# Mutating a nanobody against the Rho-binding antiterminator

The target was the Rho-binding antiterminator from a Gammaproteobacteria bacterium.

Target sequence: MTTDYHPIGCDQHSVLELLALRQVPVEVQAITDDGAPSTCSGRVSDLLTRGGAEYLVVRDAGGQTTSIRLDRLVTISRRDGDVLWRRESVV

Starting nanobody, numbered sequentially along the chain: QVQLVETGGGLVQPGGSLRLSCTASGFTLKYSTMNWVRQAPGKGLEWLSGIFWLEGNPYYVDSVKGRFTISRDNAKNTLYLQMNSLQPDDTAVYFCARDWGLTTPGGRSSTYWGQGTQVTVSS

Here is the predicted structure of the unmutated complex.
């Protein structure tokens, strides 16, 4: 289970809610369990809570979903590179 | 036709250095998150280092921090791994990979691999 989950701030969470509501096409940069940088492409389809942690759900063109724990997100961008969301940056 | 070709491996003495290269074709490396992984004889794959496509920040497993440096040359469509202070337990086949899977529930791996380059650290 995810005993080390760290919730993100309310303002950052609100951006993710809007992305899910509008099912925005994105490129998501996140850190894996191993600490590796990884990228996931698709539309933001949901936010869900499971096991005391919250996840961003991304659905690809083939209909497969990837669930990414919110505290592992680094950036979310449009496919052209425009940043829509960034962890830790408010300035 | 996505291809990744690793070169630069070889036999080196303990304490030595090597620079690995990974030349990409069929895609633009600048817009890809890239990783180096290795497989020692009889062992599973070990992630070593990666670099995000957007903003380009490098990441390393603790065991290679300070010894290995990931970099890229976008004009040559080539990823590099500079390996210093090599020791016998760095002996492995080294691979570059486009992406490295997310390990969350419902996650997927989507990778293209090179064929690998052998690094042997021996007296």
């Amino acid at each position: 289970m995810t005993t080390d989950y760290h919730p993100i701030g309310c303002d950052q969470h609100s951006v993710l809610e809007l992305l899910a509501l509008r099912q925005v096409p994105v490129e998501v940069q996140a850190i894996t369990d191993d600490g590796a940088p990884s990228t996931c492409s698709g539309r933001v389809s949901d936010l869900l809570t499971r096991g005391g942690a919250e996840y961003l759900v991304v659905r690809d063109a083939g209909g497969q979903t990837t669930s990414i724990r919110l505290d592992r997100l680094v950036t979310i961008s449009r496919r052209d590179g425009d940043v829509l969301w960034r962890r830790e940056s408010v300035v | 036709q996505v291809q990744l070709v690793e070169t630069g491996g070889g036999l080196v003495q303990p304490g030595g250095s090597l620079r690995l290269s990974c030349t990409a074709s069929g895609f633009t490396l600048k817009y890809s998150t890239m990783n180096w992984v290795r497989q020692a004889p009889g062992k599973g794959l070990e992630w070593l280092s990666g670099i995000f496509w957007l903003e380009g920040n490098p990441y390393y497993v603790d065991s290679v921090k300070g010894r290995f440096t990931i970099s890229r040359d976008n004009a040559k469509n080539t990823l590099y791994l500079q390996m210093n202070s090599l020791q016998p337990d760095d002996t492995a086949v080294y691979f570059c990979a486009r992406d490295w899977g997310l390990t969350t529930p419902g996650g997927r791996s989507s990778t293209y691999w090179g064929q690998g380059t052998q690094v042997t650290v021996s007296s």

All structures and outcomes described here were predicted by computation, and none was checked by experiment.

## 1. Trp100→Gly and Thr104→Pro

In the binder's CDR3 loop, Trp100 lay against target Ala36 and made a backbone hydrogen bond to Ser38. Thr104 touched target Ile68 and hydrogen-bonded to the Ser67 backbone. This variant's predicted engagement with the target intensified, and it became the working design.

Gly100 had no lasting contact, and Pro104 only grazed target Gln64, Thr65 and Thr66. However, binder Asp99 now met target Ser38, and binder Leu102 formed a backbone-to-backbone hydrogen bond with target Thr39. Flexible glycine and rigid proline may together have helped the loop settle along that strand.

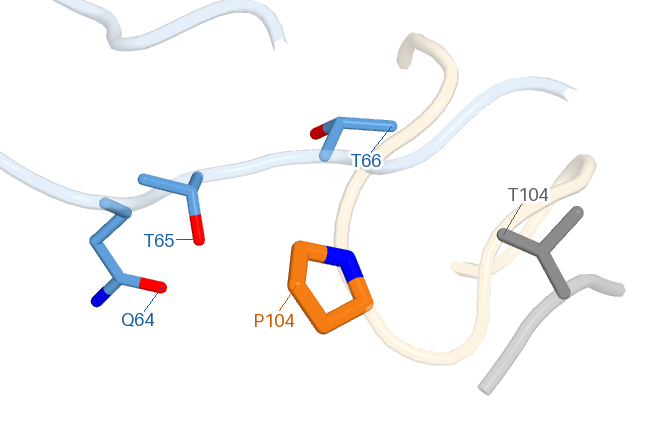
Thr104→Pro near target Gln64, Thr65 and Thr66 (blue), with the old side chain (gray) overlaid on the pose of the new (orange). These views use one predicted model apiece and draw its polar contacts as dashes; the discussion ignores those that don't recur across predictions.

## 2. Phe52→Tyr and Gly101→Tyr

Phe52, in CDR2, rested on a largely nonpolar target patch of Gln29, Ala30, Ile31, Pro37, Ser38 and Val74. Gly101, in CDR3, brushed target Ser38 and Thr39. Relative to the working design, the variant sharply reduced predicted binding. It could not be placed reliably, perhaps because the added hydroxyl or the new ring crowded the interface.

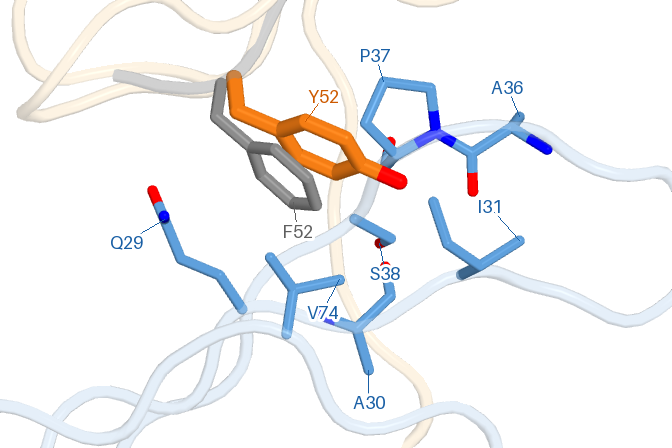
Phe52→Tyr overlaid on the earlier pose, near target Gln29, Ile31, Pro37 and Val74.

## 3. Phe52→Leu and Leu102→Gly

Phe52 covered that same patch, while Leu102 in CDR3 lay against target Ser38, Thr39, Cys40 and Ile68. Evaluating the pair suggested far poorer binding, and no credible bound arrangement emerged. Both mutations removed hydrophobic surface, so either could have been responsible.

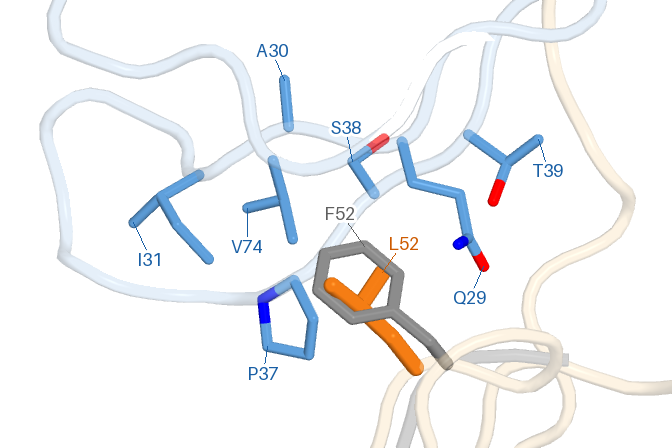
Phe52→Leu among target Gln29, Ile31, Pro37 and Val74.

## 4. Phe52→Tyr and Leu54→Phe

Close to Phe52 and its patch, binder Leu54 made a backbone hydrogen bond to target Gln29. When these mutations were modeled, the complex was strongly destabilized and its geometry became uncertain. Tyr52 had now featured in two large losses, which cast suspicion on its hydroxyl without isolating it.

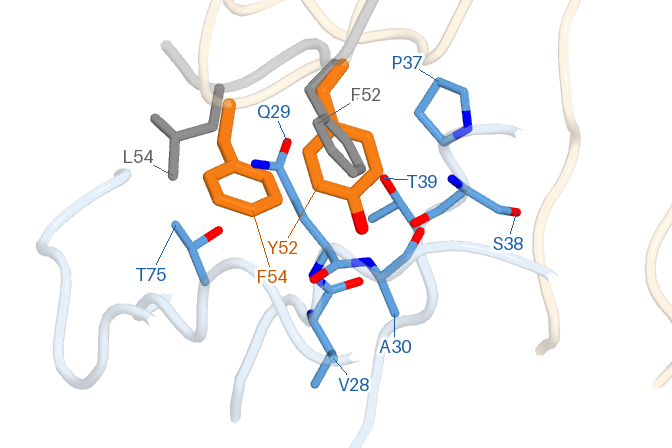
Phe52→Tyr and Leu54→Phe overlaid on the earlier pose, near target Gln29, Pro37 and Thr75.

## 5. Leu54→Thr and Gly107→Leu

Leu54 held target Gln29 through its backbone, whereas Gly107 in CDR3 had no regular partner. The variant's predicted engagement faded drastically, leaving no trustworthy contacts to inspect. Threonine branches close to the main chain and might have distorted CDR2, though leucine could also have disturbed CDR3.

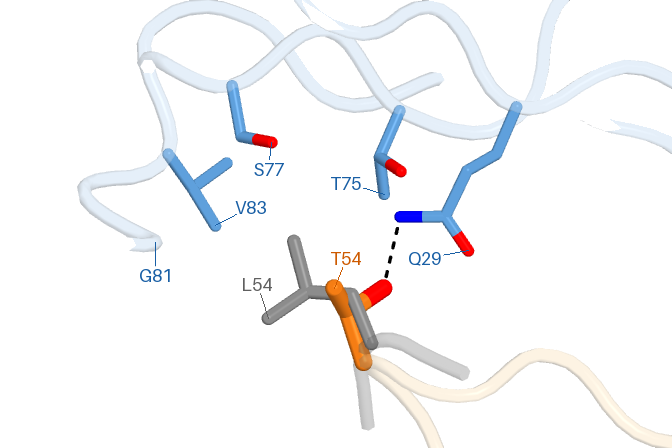
Leu54→Thr beside target Gln29, Ser77 and Gly81.

## 6. Phe52→Leu and Trp53→Tyr

Phe52 sat on the nonpolar patch, and its neighbor Trp53 hydrogen-bonded to target Gln29. The computed effect was a large reduction in binding, with no dependable placement. Shrinking adjacent aromatic residues probably left CDR2 fitting the target less closely.

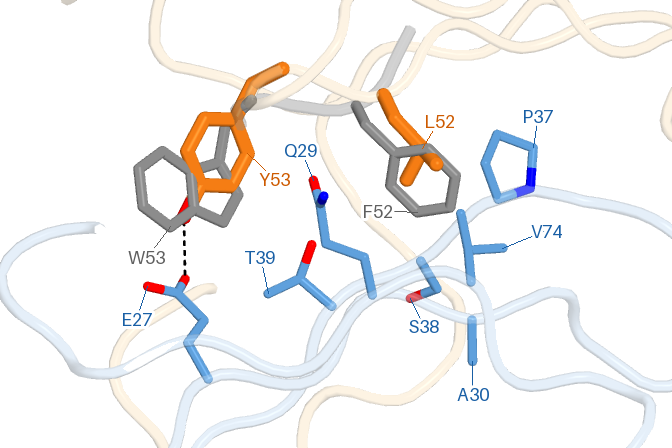
Phe52→Leu and Trp53→Tyr with target Glu27, Gln29, Pro37 and Val74.

## 7. Trp53→His and Leu54→His

Both original CDR2 residues hydrogen-bonded to target Gln29. Assessing the double histidine variant suggested poorer binding. His53 bonded to target Glu27 instead, and His54 only skimmed Glu27 and Gln29 on that strand. The new bond apparently did not repay the lost hold on Gln29.

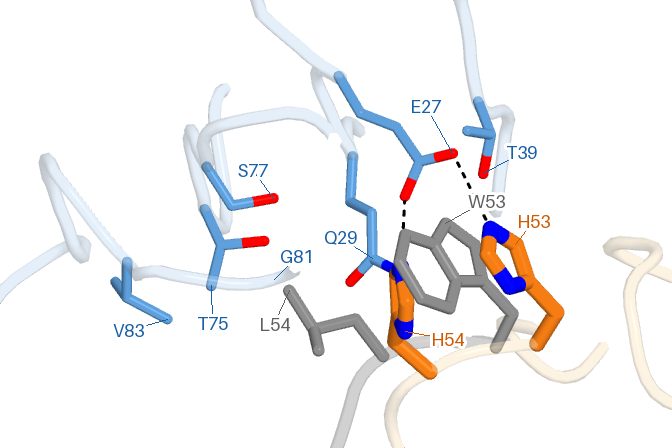
Trp53→His and Leu54→His near target Glu27 and Gln29.

## 8. Gly50→His and Leu54→Glu

Gly50, in CDR2, lightly touched target Pro37, and Leu54 bonded to target Gln29. In the model, the complex was severely destabilized and had no well-defined arrangement. Histidine may have lacked room beside the proline, or a charge may have been unwelcome at position 54.

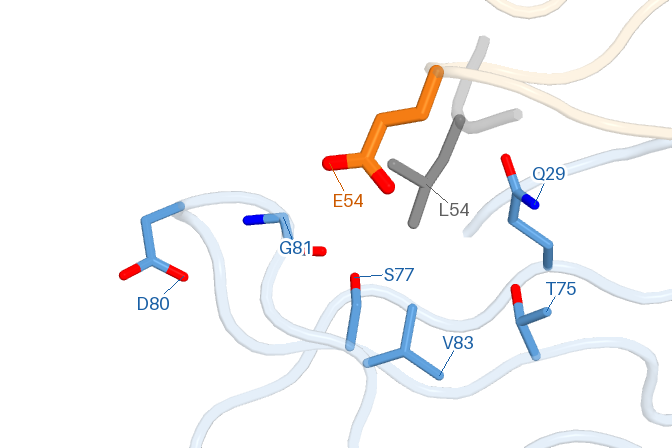
Leu54→Glu overlaid on the earlier pose, near target Gln29, Asp80 and Val83.

## 9. Glu55→Lys and Gly107→Ile

Glu55, in CDR2, formed a salt bridge with target Arg86, while Gly107 made no persistent contact. Predicted engagement fell steeply, and the variant could not be positioned with confidence. Putting a positive lysine opposite the arginine plausibly turned attraction into repulsion, although Ile107 may have contributed.

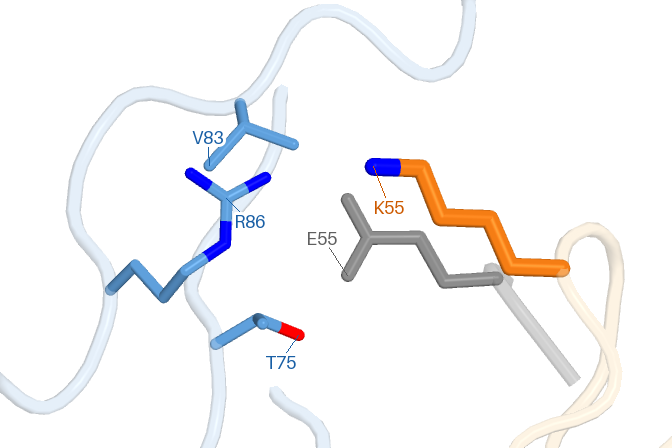
Glu55→Lys overlaid on the earlier pose, with target Thr75, Val83 and Arg86.

## 10. Glu55→Trp and Pro104→Tyr

Glu55 paired with target Arg86, and Pro104 grazed target Gln64 through Thr66. This variant reduced predicted binding.

Trp55 leaned on target Val83, and Tyr104 just reached target Ser67. Binder Trp47, Phe52 and Gly106 gained contacts with target Asp34, Thr39 and Asp33, respectively. Yet the salt bridge vanished, as did the hydrogen bonds from binder Trp53 and Leu54 to target Gln29. Those polar links seemingly outweighed the additions.

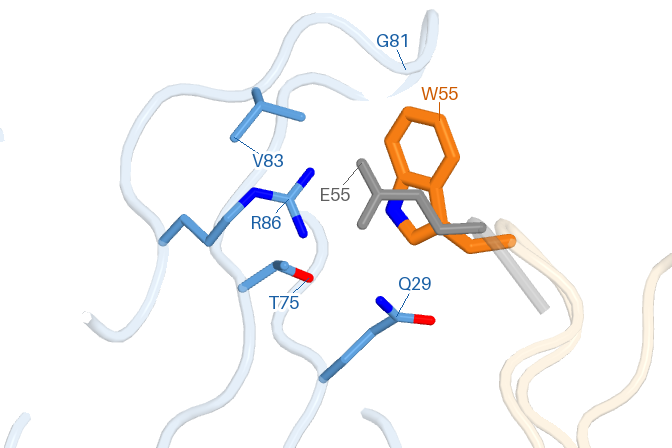
Glu55→Trp beside target Gln29, Val83 and Arg86.

## 11. Glu55→Thr and Leu102→Asn

Glu55 supplied the bridge to target Arg86, and Leu102 lay between the target's Thr39 strand and Ile68. The calculation suggested much poorer binding and gave no reliable complex. Threonine lacks the charge for that bridge, and polar asparagine probably suited leucine's hydrophobic site badly.

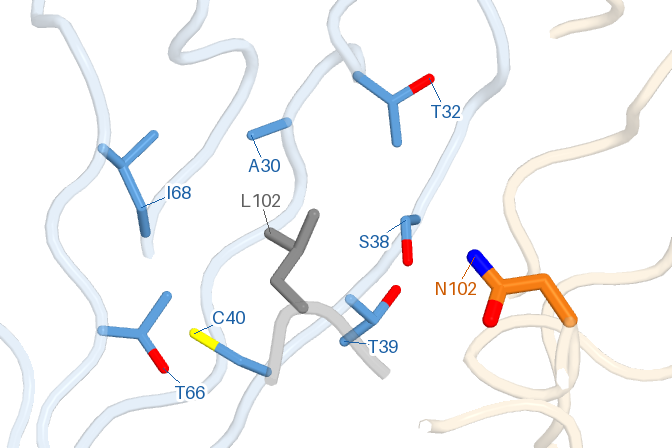
Leu102→Asn overlaid on the earlier pose, among target Ser38, Thr39, Cys40 and Ile68.

## 12. Tyr31→Asp and Gly107→Lys

Neither Tyr31 in CDR1 nor Gly107 in CDR3 touched the target consistently. When the pair was modeled, the complex was stabilized, and both mutations joined the working design. Asp31 and Lys107 made no lasting contacts either, so the contacts did not explain the gain.

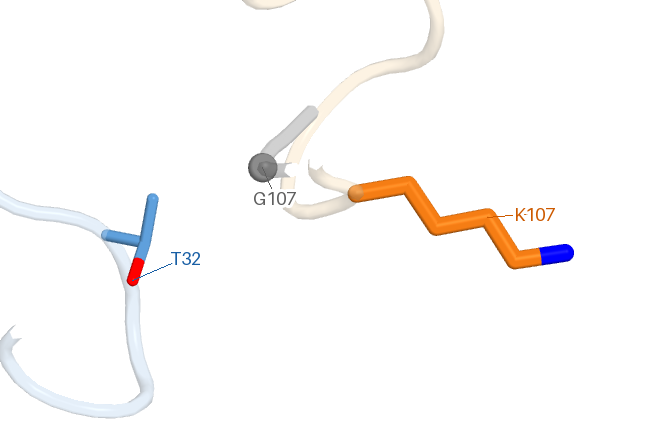
Gly107→Lys shown with target Thr32.

## 13. Leu54→Glu and Gly106→Arg

Leu54 bonded to target Gln29, while Gly106 in CDR3 had no stable partner. Against the updated working design, predicted engagement weakened greatly, with no convincing placement. This second large loss involving Glu54 hinted that a carboxylate fitted poorly there, though again another mutation accompanied it.

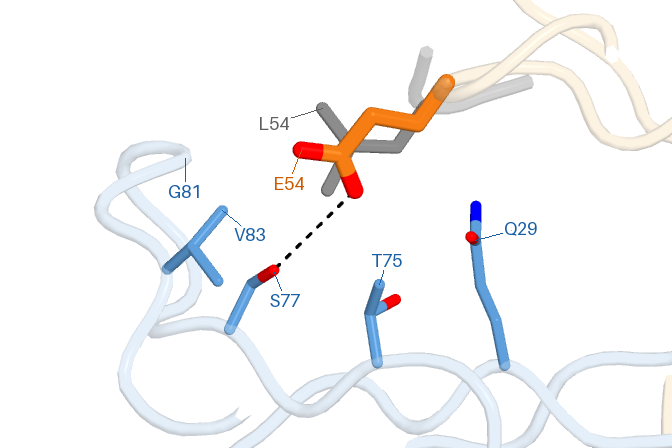
Leu54→Glu near target Gln29, Gly81 and Val83.

## 14. Tyr59→Phe and Gly106→Tyr

Tyr59, in CDR2, rested against target Ile31 and Pro37, and Gly106 was essentially free of the target. The variant lowered computed binding. Phe59 kept the same partners and Tyr106 added packing against target Thr32 and Ile68, so the contacts left the loss unexplained. The missing hydroxyl or a stiffer CDR3 might have mattered.

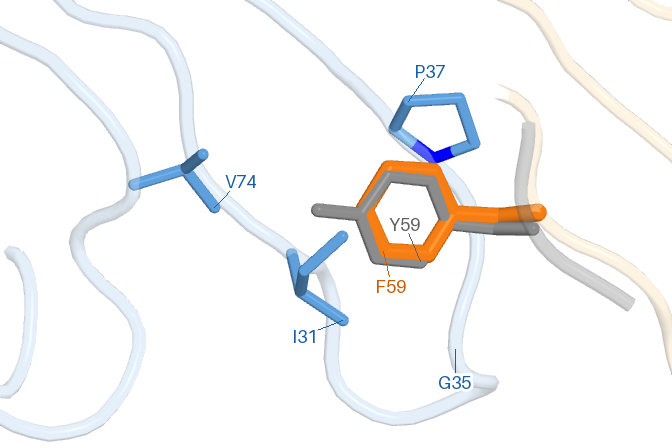
Tyr59→Phe beside target Ile31, Gly35 and Pro37.

## 15. Thr33→Ile and Leu102→Phe

Thr33, in CDR1, touched target Pro37, and Leu102 nestled against target Ser38 through Cys40 and Ile68. Evaluation pointed to far poorer predicted binding, and the bound geometry was unresolved. Both replacements were hydrophobic but larger, so crowding was a plausible cause.

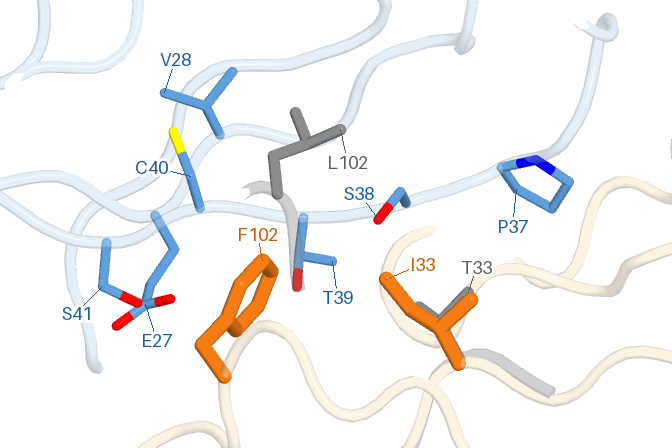
Thr33→Ile and Leu102→Phe overlaid on the earlier pose, along target Pro37 through Ser41.

## 16. Leu102→Ile and Pro105→Asp

Leu102 combined side-chain packing with its backbone bond to target Thr39, while Pro105, further along CDR3, had no sustained contact. The modeled complex was stabilized, and this variant became the working design.

Ile102 kept that bond and its packing on target Ser38, Thr39 and Ile68. It exchanged target Cys40 for Thr66 and added a backbone hydrogen bond to Ser38. Isoleucine may have fitted better by offering the same bulk in a different shape. Asp105 found no partner but could have acted indirectly.

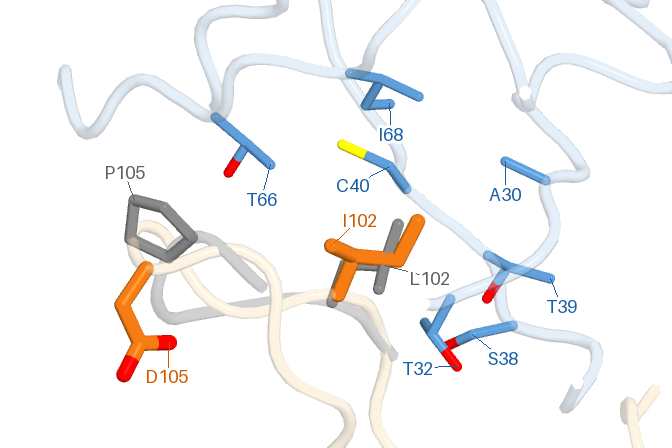
Leu102→Ile and Pro105→Asp with target Ser38, Thr39, Thr66 and Ile68.

## 17. Trp53→Tyr and Glu55→Ala

Trp53 lay across target Glu27 and Gln29, hydrogen-bonding to the latter, and Glu55 paired with target Arg86. The variant's expected engagement faded.

Tyr53 bonded to target Glu27 and touched Gln29 and Thr39, while binder Leu54 gained packing on target Gln29. Ala55 had no steady partner. Losing the salt bridge, redirecting the hydrogen bond, or both probably caused the decline.

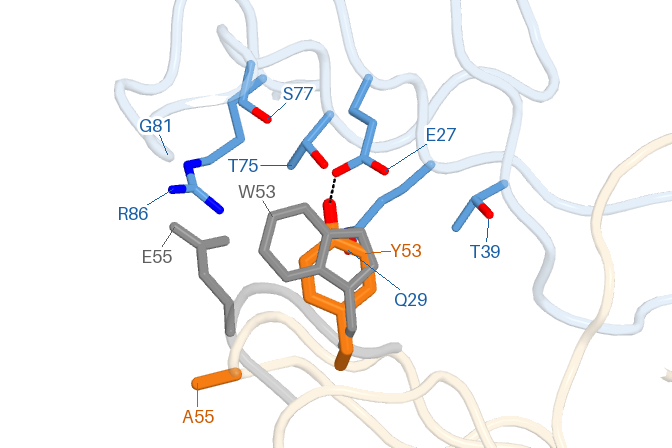
Trp53→Tyr and Glu55→Ala near target Glu27, Gln29, Thr39 and Arg86.

## 18. Glu55→Gly and Arg108→Pro

Both original residues formed salt bridges, Glu55 with target Arg86 and CDR3's Arg108 with target Asp34. Arg108 also lay along target Thr32, Ala36 and Ser38. The variant reduced predicted binding. Gly55 lost touch with the target and Pro108 retained only target Thr32, so a lost charge pair was a plausible cause.

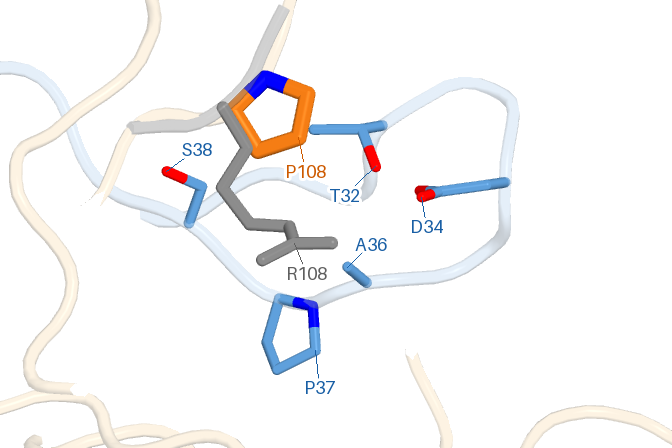
Arg108→Pro beside target Thr32, Asp34, Ala36 and Ser38.

## 19. Arg108→Pro and Thr111→Asp

Arg108 bridged to target Asp34 and packed nearby, while Thr111 in CDR3 made no regular contact. Modeling suggested essentially unchanged binding, and the working design was retained.

Pro108 again touched only target Thr32, and Asp111 gained no partner. Arg108's contacts therefore looked dispensable, pointing to Glu55→Gly as the previous variant's liability, unless Asp111 compensated here.

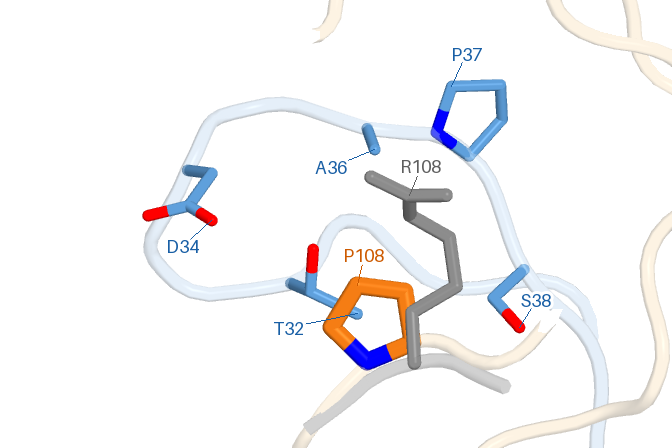
Arg108→Pro with target Thr32, Asp34 and Ala36 through Ser38.

## What the predictions favored

The best design was variant 16, carrying Tyr31→Asp, Trp100→Gly, Leu102→Ile, Thr104→Pro, Pro105→Asp and Gly107→Lys. Its predicted binding was far better than the starting nanobody's, with moderate confidence in the modeled interface.

Final sequence: QVQLVETGGGLVQPGGSLRLSCTASGFTLKDSTMNWVRQAPGKGLEWLSGIFWLEGNPYYVDSVKGRFTISRDNAKNTLYLQMNSLQPDDTAVYFCARDGGITPDGKRSSTYWGQGTQVTVSS

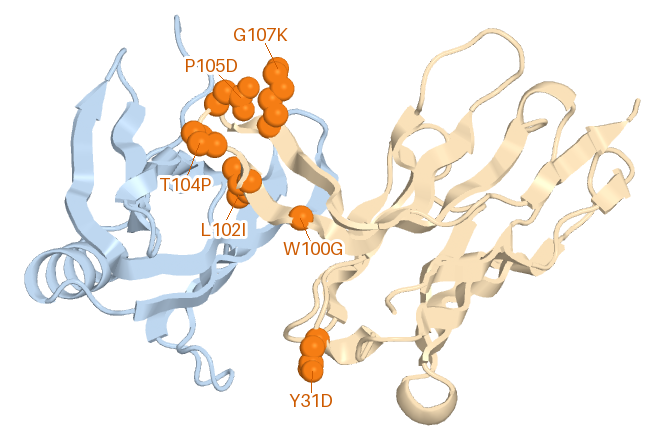
The final complex, with the target pale blue, the binder pale orange and side chains that differ from the start as orange spheres.

The predictions favored preserving CDR2. That meant aromatic Phe52 on the patch around target Ile31, Pro37 and Val74, Trp53 and the Leu54 backbone bonded to target Gln29, and acidic Glu55 opposite target Arg86. Binder Thr33, Tyr59 and framework Trp47 completed the packing around target Pro37.

In CDR3, they favored a medium-sized aliphatic residue at 102, with its backbone paired to target Thr39 and its side chain against target Ile68. The preferred loop also carried Gly100 and Pro104, with Asp99 hydrogen-bonding to target Ser38 and Thr39. Arg108 appeared replaceable despite its salt bridge.

Because mutations came in pairs, each position's preference remained an inference. With that caveat, the predictions argued against replacing binder residues 52 through 54, removing the negative charge at 55, or making 102 tiny, polar or aromatic.